# Substitutions in a minibinder against a Chloroflexota ATP-binding protein

A single glutamate on the target meets both helices of the starting binder, accepting a hydrogen bond from one and forming a salt bridge with the other. It lies on a helical face of an ATP-binding protein from a Chloroflexota bacterium, and the sequence used may be just one domain of that protein.

Target: MTSERPLLQRDVEYRPAVPASLEAIHSELDQFCTLVSSELKASVTERWKLEFFTACSEICANIIQHAFTGSHQQGTMLLHLSLYGDRIEVEITDDGVLFDEQPGATDPASGPDAGIPESGRGLQVARALMDTVRYRRSEESKNQWLLVKKLP

Starting binder, 63 residues: SDLDEEIIEYLEEKIEQLQEDIDEIEAGSDDSEEDREELADLRAEKKFKEIRLRRHLRFVARQ

This is the structural model for those sequences.
Amino acid sequence: MTSERPLLQRDVEYRPAVPASLEAIHSELDQFCTLVSSELKASVTERWKLEFFTACSEICANIIQHAFTGSHQQGTMLLHLSLYGDRIEVEITDDGVLFDEQPGATDPASGPDAGIPESGRGLQVARALMDTVRYRRSEESKNQWLLVKKLP
Amino acid sequence: SDLDEEIIEYLEEKIEQLQEDIDEIEAGSDDSEEDREELADLRAEKKFKEIRLRRHLRFVARQ
Repeated sequence: MTSERPLLQRDVEYRPAVPASLEAIHSELDQFCTLVSSELKASVTERWKLEFFTACSEICANIIQHAFTGSHQQGTMLLHLSLYGDRIEVEITDDGVLFDEQPGATDPASGPDAGIPESGRGLQVARALMDTVRYRRSEESKNQWLLVKKLP
Repeated sequence: SDLDEEIIEYLEEKIEQLQEDIDEIEAGSDDSEEDREELADLRAEKKFKEIRLRRHLRFVARQ
């Protein structure tokens, strides 16, 4: 936790987190961008929104595809959105299979297509569009992703 | 830009793969509940990739 206080913060839970949840996730991102524009008294650019939505969508879709698909069990994804003075942070927590323990998972930093991992390409897209994309295991053994995009 | 082209190509390839997955299930399907649920999931994923692709294409076209 940073000592910096956010100007805006939203927490949303998706239970179950399934491909259809992406509609609700996109709606929440759009609502948050509206609140950001109101708070800053300025709109984020169309390109910034395009990049932000695409990166968040790829990470959320990858979580849904890889954390829950093999078990058919429905899990929970938590979306934490924060506006700071110079950036937006998105933290995504899920209680699915740990990303670095999934069978057949490739190193997210991998280069060439050994086995053509779709999760790797989506992650590469997100990393190209965000200032930060980081993964860690939480202390509660959940997947935790941090996405950071500086304001335009 | 080269990055825009890479993202558009990625989205197009993902959509094509999702359609192939849908087609395979439909071709072998016995209309089970499991097949219907899987098709619904694949169609939802494809829909959202198509939305992302459309927005990228519109943005690039305005440049």

All structures and changes in binding here are predictions, not measurements.

The glutamate is target E58, and its partners are binder Y10 in helix 1 and K49 in helix 2. Each round makes substitutions in the binder and compares the result with the parent sequence, the best design up to that point.

## 1. E13D+H56W

This pair is predicted to bind more tightly than the starting binder. Binder H56 rests against target L50 and hydrogen-bonds to T54. Tryptophan does both while extending to target E51 and L129, and the shorter D13 keeps the salt bridge to target R121. Covering more nonpolar surface with the larger ring is a plausible reason, though the substitutions are not separated. Both enter the parent sequence.

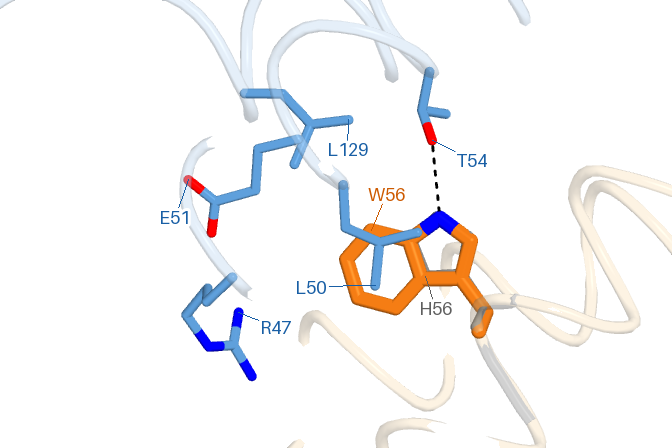
H56W beside target L50, E51, T54 and L129, with the old side chain gray, the new one orange and target residues blue. The close-ups each come from a single predicted structure, whose polar contacts are dashed; some don't hold up in repeat predictions, and the text doesn't count them.

## 2. Q17K+F48N+W56S+F59L

Predicted affinity is far lower, and the set is dropped. The variant cannot be placed reliably on the target. It removes the aromatic rings of binder F48 (against target L22, E23 and H26), W56 (across L50 and L129) and F59 (against E46, R47 and L50). Losing so much nonpolar surface along helix 2 probably matters more than replacing the marginal Q17.

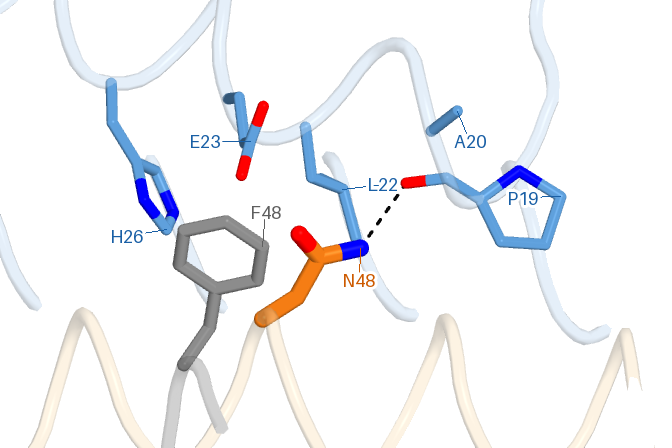
F48N near target L22, E23 and H26.

## 3. E9T+F59Y

Predicted affinity is about the same, so the parent sequence stays. Binder position 9 only grazes target R121 with either side chain. Y59 lies against target E46, R47 and L50 just as phenylalanine does, and its hydroxyl finds no evident partner.

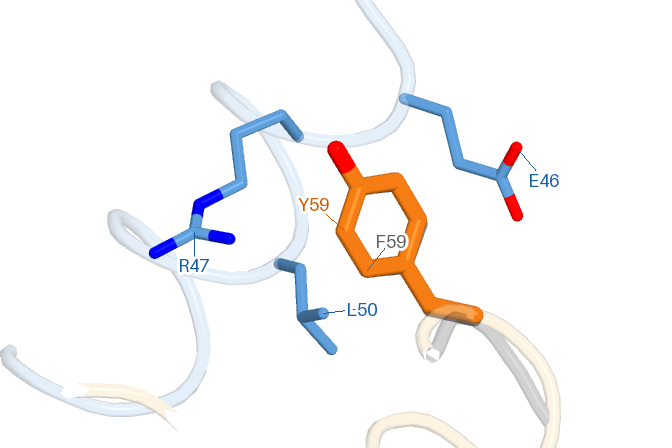
F59Y with target E46, R47 and L50.

## 4. F48V

The valine variant is predicted to bind more tightly and becomes the parent sequence. Binder V48 keeps contact with target L22 and H26 but gives up E23, while binder R52 now settles against H26. The phenyl ring may be bulkier than this spot needs, with a compact nonpolar side chain letting its neighbors fit better.

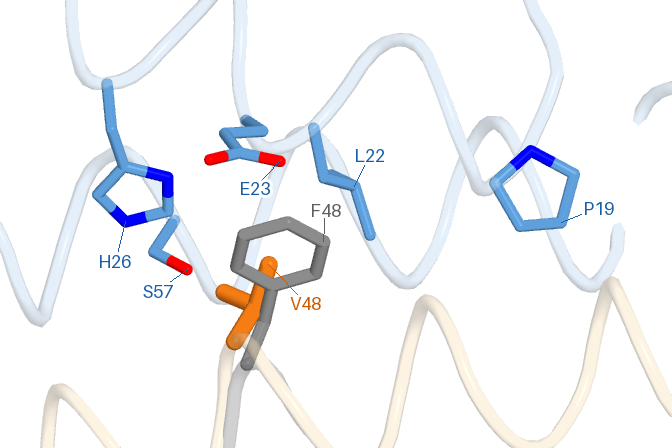
F48V beside target L22, E23 and H26.

## 5. K47N+V48T+K49H+R55F

This combination is predicted to bind more weakly and is not kept. Binder K47 loses its salt bridge to target E23, and K49 its bridge to E58. The more polar T48 touches target L22 but no longer H26. New contacts, including binder F55 against target L50 and a hydrogen bond from R52 to H26, apparently do not compensate. No one substitution can be blamed.

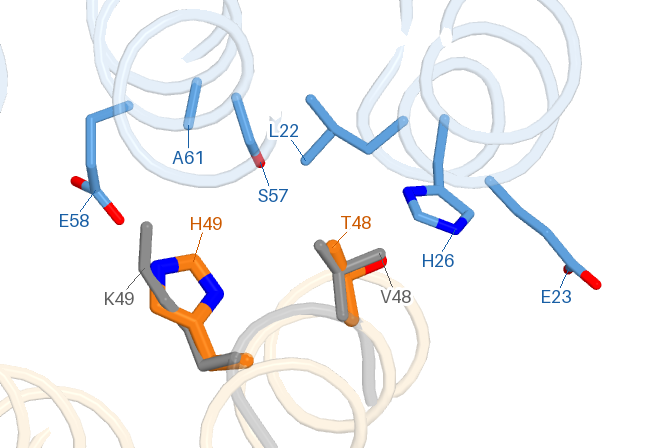
V48T and K49H near target L22, H26 and E58.

## 6. W56Q

Predicted affinity is lower with glutamine, so tryptophan stays. Binder Q56 still touches target L50 but loses E51, L129 and the hydrogen bond to T54. Binder L3 picks up L129, seemingly without making up the difference. This lone substitution suggests that a flexible polar side chain is a poor replacement for a broad ring between the target's leucines.

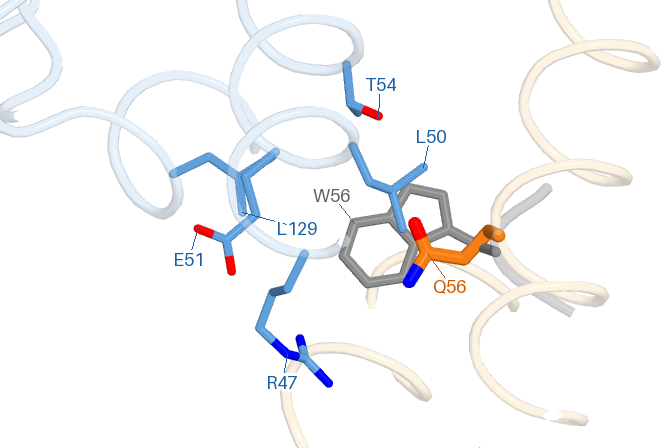
W56Q with target L50, E51, T54 and L129.

## 7. L11F+Q17K

The pair leaves predicted affinity essentially unchanged and is not adopted. Binder L11 only brushes target E58, whereas F11 lies against both T54 and E58. Binder V48 meanwhile loses target H26, and position 17 makes no lasting contact. The gain and loss may cancel, or a ring may earn little against polar residues.

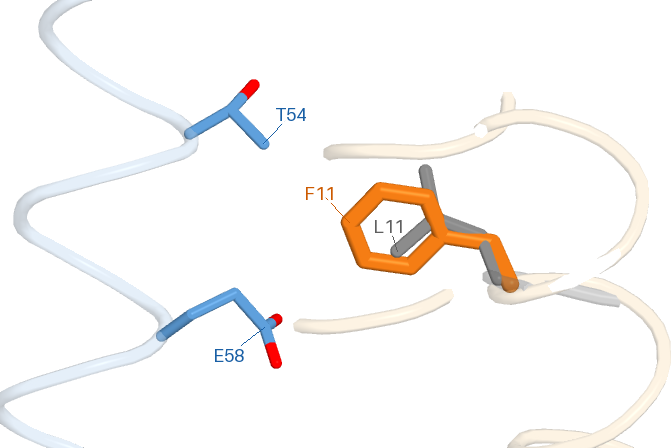
L11F next to target T54 and E58.

## 8. Q17K

Alone, this substitution is predicted to bind about as well as the parent sequence, which is retained. Neither glutamine nor lysine at binder position 17 holds a contact with the target, so the added charge has no apparent partner.

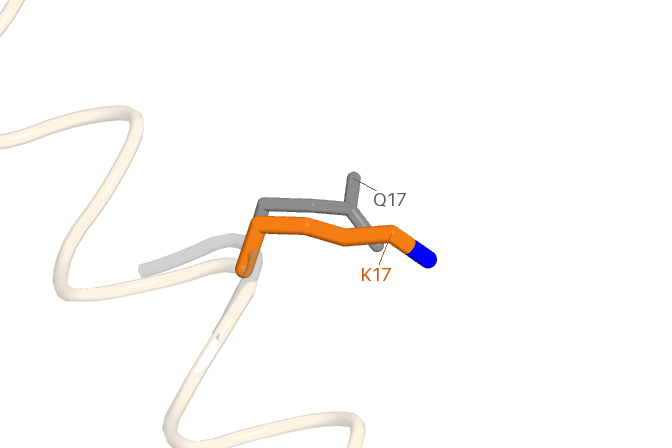
Q17K, with no target residue close enough to draw.

## 9. W56R

Arginine is predicted to bind far more weakly and is discarded. No dependable bound arrangement emerges, so its contacts are unknown. Binder W56 covers target L50 and L129, and a charged group is probably costly to bury there, even with target E51 nearby. That would fit the milder penalty for neutral glutamine.

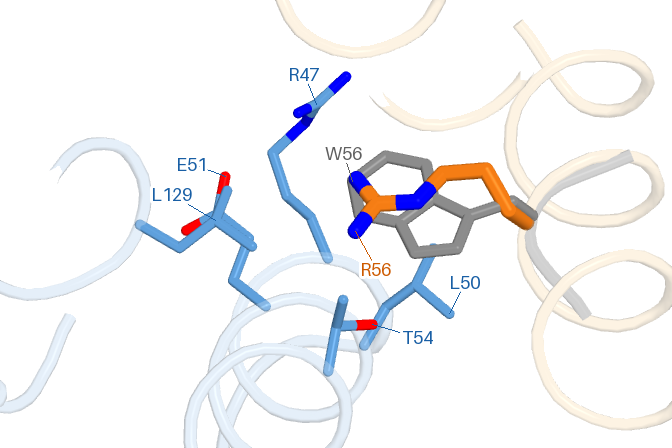
W56R laid onto the earlier design's pose, among target R47, L50, E51, T54 and L129.

## 10. E45H

Predicted affinity holds level, and the parent sequence stands. Binder E45 skims target L22, A61 and Q65, while histidine makes fuller contact with them and adds P19. The contacts do not explain why this closer fit brings no benefit.

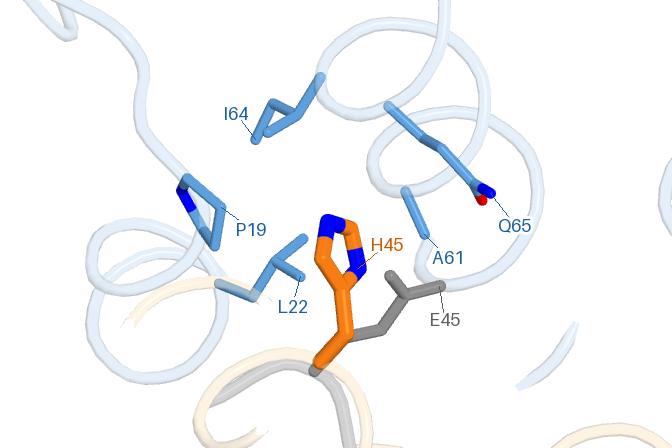
E45H among target P19, L22, A61 and Q65.

## 11. Y10M+K49Q

Together these are predicted to bind more weakly, and neither is kept. Binder M10 still lies along target E58, R121 and V125, but loses G122 and the tyrosine's hydrogen bond to E58. Q49 also gives up the salt bridge to E58. Binder K14 forms a replacement bridge, yet removing both original polar partners may be too costly. Binder A44 also loses target P19, and W56 loses E51.

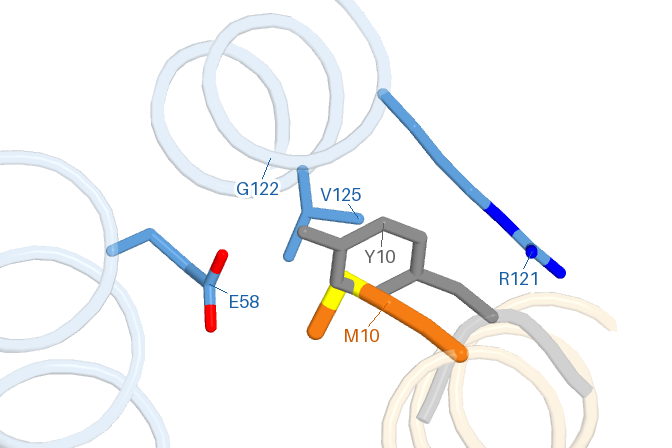
Y10M beside target E58, R121, G122 and V125.

## 12. D4E+Y10M+R52Y+F59Y

Predicted affinity is little changed, so the parent sequence remains. Binder M10 again lacks the hydrogen bond to target E58, but here K49 is still present and K14 also bridges to E58. Binder E4 preserves the salt bridge to target R47, and Y52 hydrogen-bonds to H26 while lying against F53 and S57. Binder Y59 and R62 both lose target E46. Gains may offset losses, and Y10 appears replaceable in this setting.

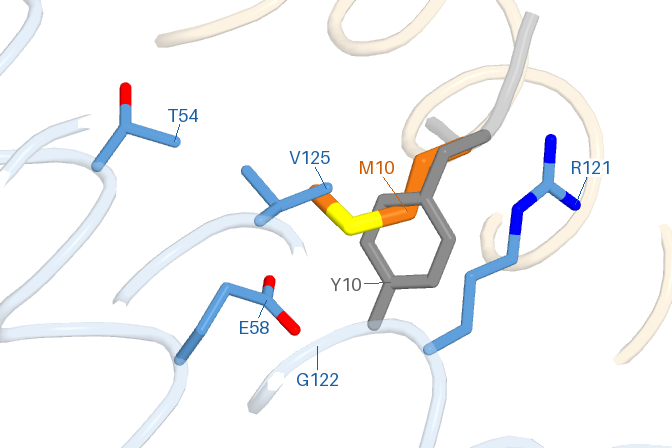
Y10M with target T54, E58, R121 and V125.

## 13. E34D

There is no appreciable change in predicted affinity, and the substitution is not carried forward. Binder position 34 has no stable target contact before or after, and shortening its side chain preserves the charge.

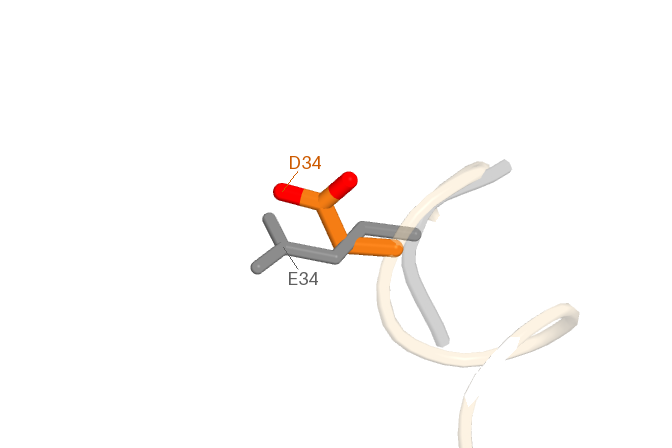
E34D, with no target residue within drawing range.

## 14. Y10A+L11T+V48P+R52E

This variant is predicted to bind far more weakly and is set aside. The binder sits differently, with none of the substituted positions holding on to the target. Alanine removes the ring that spans target E58, R121 and V125. Proline probably distorts helix 2 beside target L22 and H26, and R52E reverses a charge near an acidic stretch of the target. Any of these could contribute.

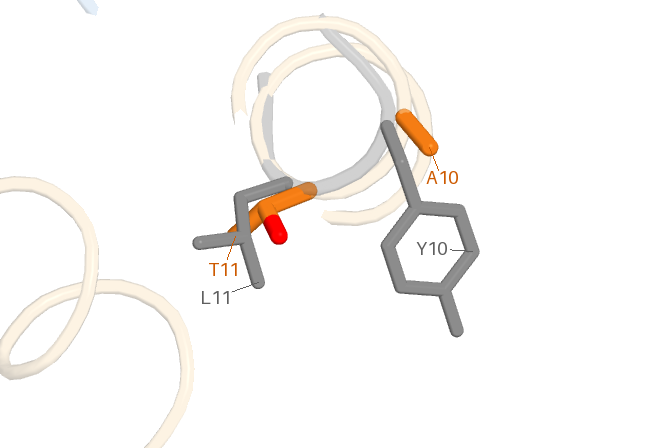
Y10A and L11T, with the old binder laid onto the new pose and no target residue close enough to draw.

## 15. D4W+D13E+V48A+W56V

Predicted affinity is comparable to that of the parent sequence, which stays. Binder V56 touches only target L50, but W4 trades the salt bridge to R47 for contact with L50, E51 and L129, the patch W56 covered. A tryptophan from helix 1 thus seems able to stand in for one from helix 2. Binder E13 keeps the bridge to target R121, and A48 retains L22 while I51 picks up H26.

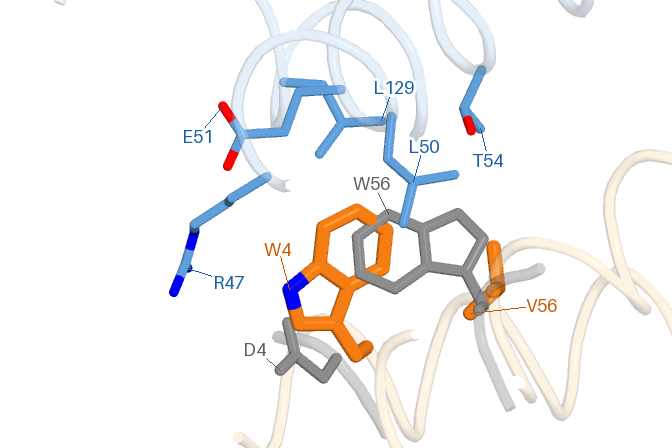
W56V and D4W around target L50, E51 and L129.

## 16. I7H+E45S+R52N+R62Q

The set is predicted to bind more weakly and is not adopted. Binder H7 still meets target L129, but puts a polar ring against a leucine. Binder N52 hydrogen-bonds to target S57 in place of arginine's contacts with H26 and F53, Q62 loses the salt bridge to E46, and S45 merely grazes P19. Several small losses may add up.

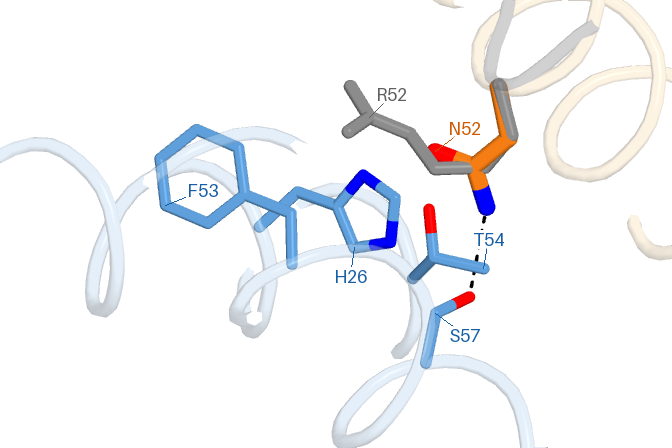
R52N near target H26, F53 and S57.

## 17. D4P+D41S+R55L+R62K

Predicted affinity is much lower, and the parent sequence is kept. The binder adopts another placement, in which L55 lies against target L22, E23 and H26, far from L50, which R55 skirted. The salt bridges from binder positions 4 and 62 to target R47 and E46 disappear, as does the contact from position 41 to P19. Proline may also disturb helix 1, but the cause of the shift is unresolved.

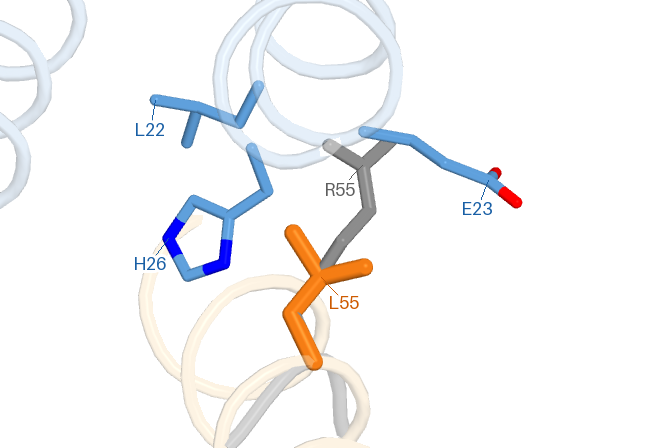
R55L by target L22, E23 and H26, with the old binder laid onto the new pose.

## 18. Q17K+L18F+E45H+K49N

This combination is predicted to bind more tightly and becomes the parent sequence. Binder F18 reaches target Q65, which leucine does not, and H45 lies against P19, I64 and Q65. K17 remains out of contact. Binder N49 gives up the salt bridge to target E58, and K47 loses its bridge to E23. Binder R52 leaves target H26 and F53 to I51 and hydrogen-bonds to the S57 backbone.

Since Q17K and E45H each make no difference alone, the gain probably involves L18F, K49N or their interplay with the others.

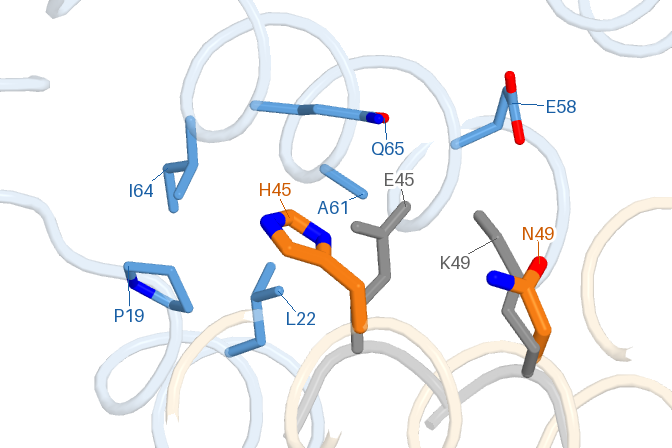
E45H and K49N near target P19, E58, I64 and Q65.

## The resulting design

The best design overall comes from round 18 and carries E13D+Q17K+L18F+E45H+F48V+K49N+H56W. It is predicted to bind far more tightly than the starting binder, and its interface is modelled with confidence.

Final binder: SDLDEEIIEYLEDKIEKFQEDIDEIEAGSDDSEEDREELADLRAHKKVNEIRLRRWLRFVARQ

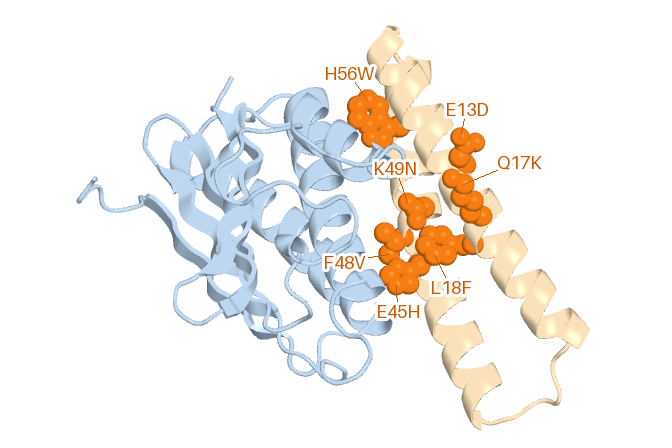
The final complex, with the target pale blue, the binder pale orange and side chains that differ from the start as orange spheres.

## What the predictions favor

The clearest preference is for a large aromatic side chain over target L50 and L129. Binder W56 supplies it and hydrogen-bonds to T54, flanked by I7 and F59. Glutamine and especially arginine at position 56 lower predicted affinity, while valine is tolerated in a variant with tryptophan at position 4.

Against target L22 and H26, the predictions favor compact, nonpolar valine over phenylalanine at binder position 48. Binder I51 covers target H26 and F53, and F18 and H45 extend the interface to Q65, although their separate value is uncertain.

Target E58 has polar partners in all the improved designs. In the last, binder Y10 hydrogen-bonds to it and R52 forms the salt bridge, so K49 is not indispensable. Binder D4, D13 and R55 pair with the opposite charges of target R47, R121 and D30.

The predictions argue against stripping several aromatic contacts or salt bridges at once. Prolines in the helices also look risky, though both arrive with other substitutions. Changes at binder positions 17 and 34, which lack steady target contacts, offer little on their own.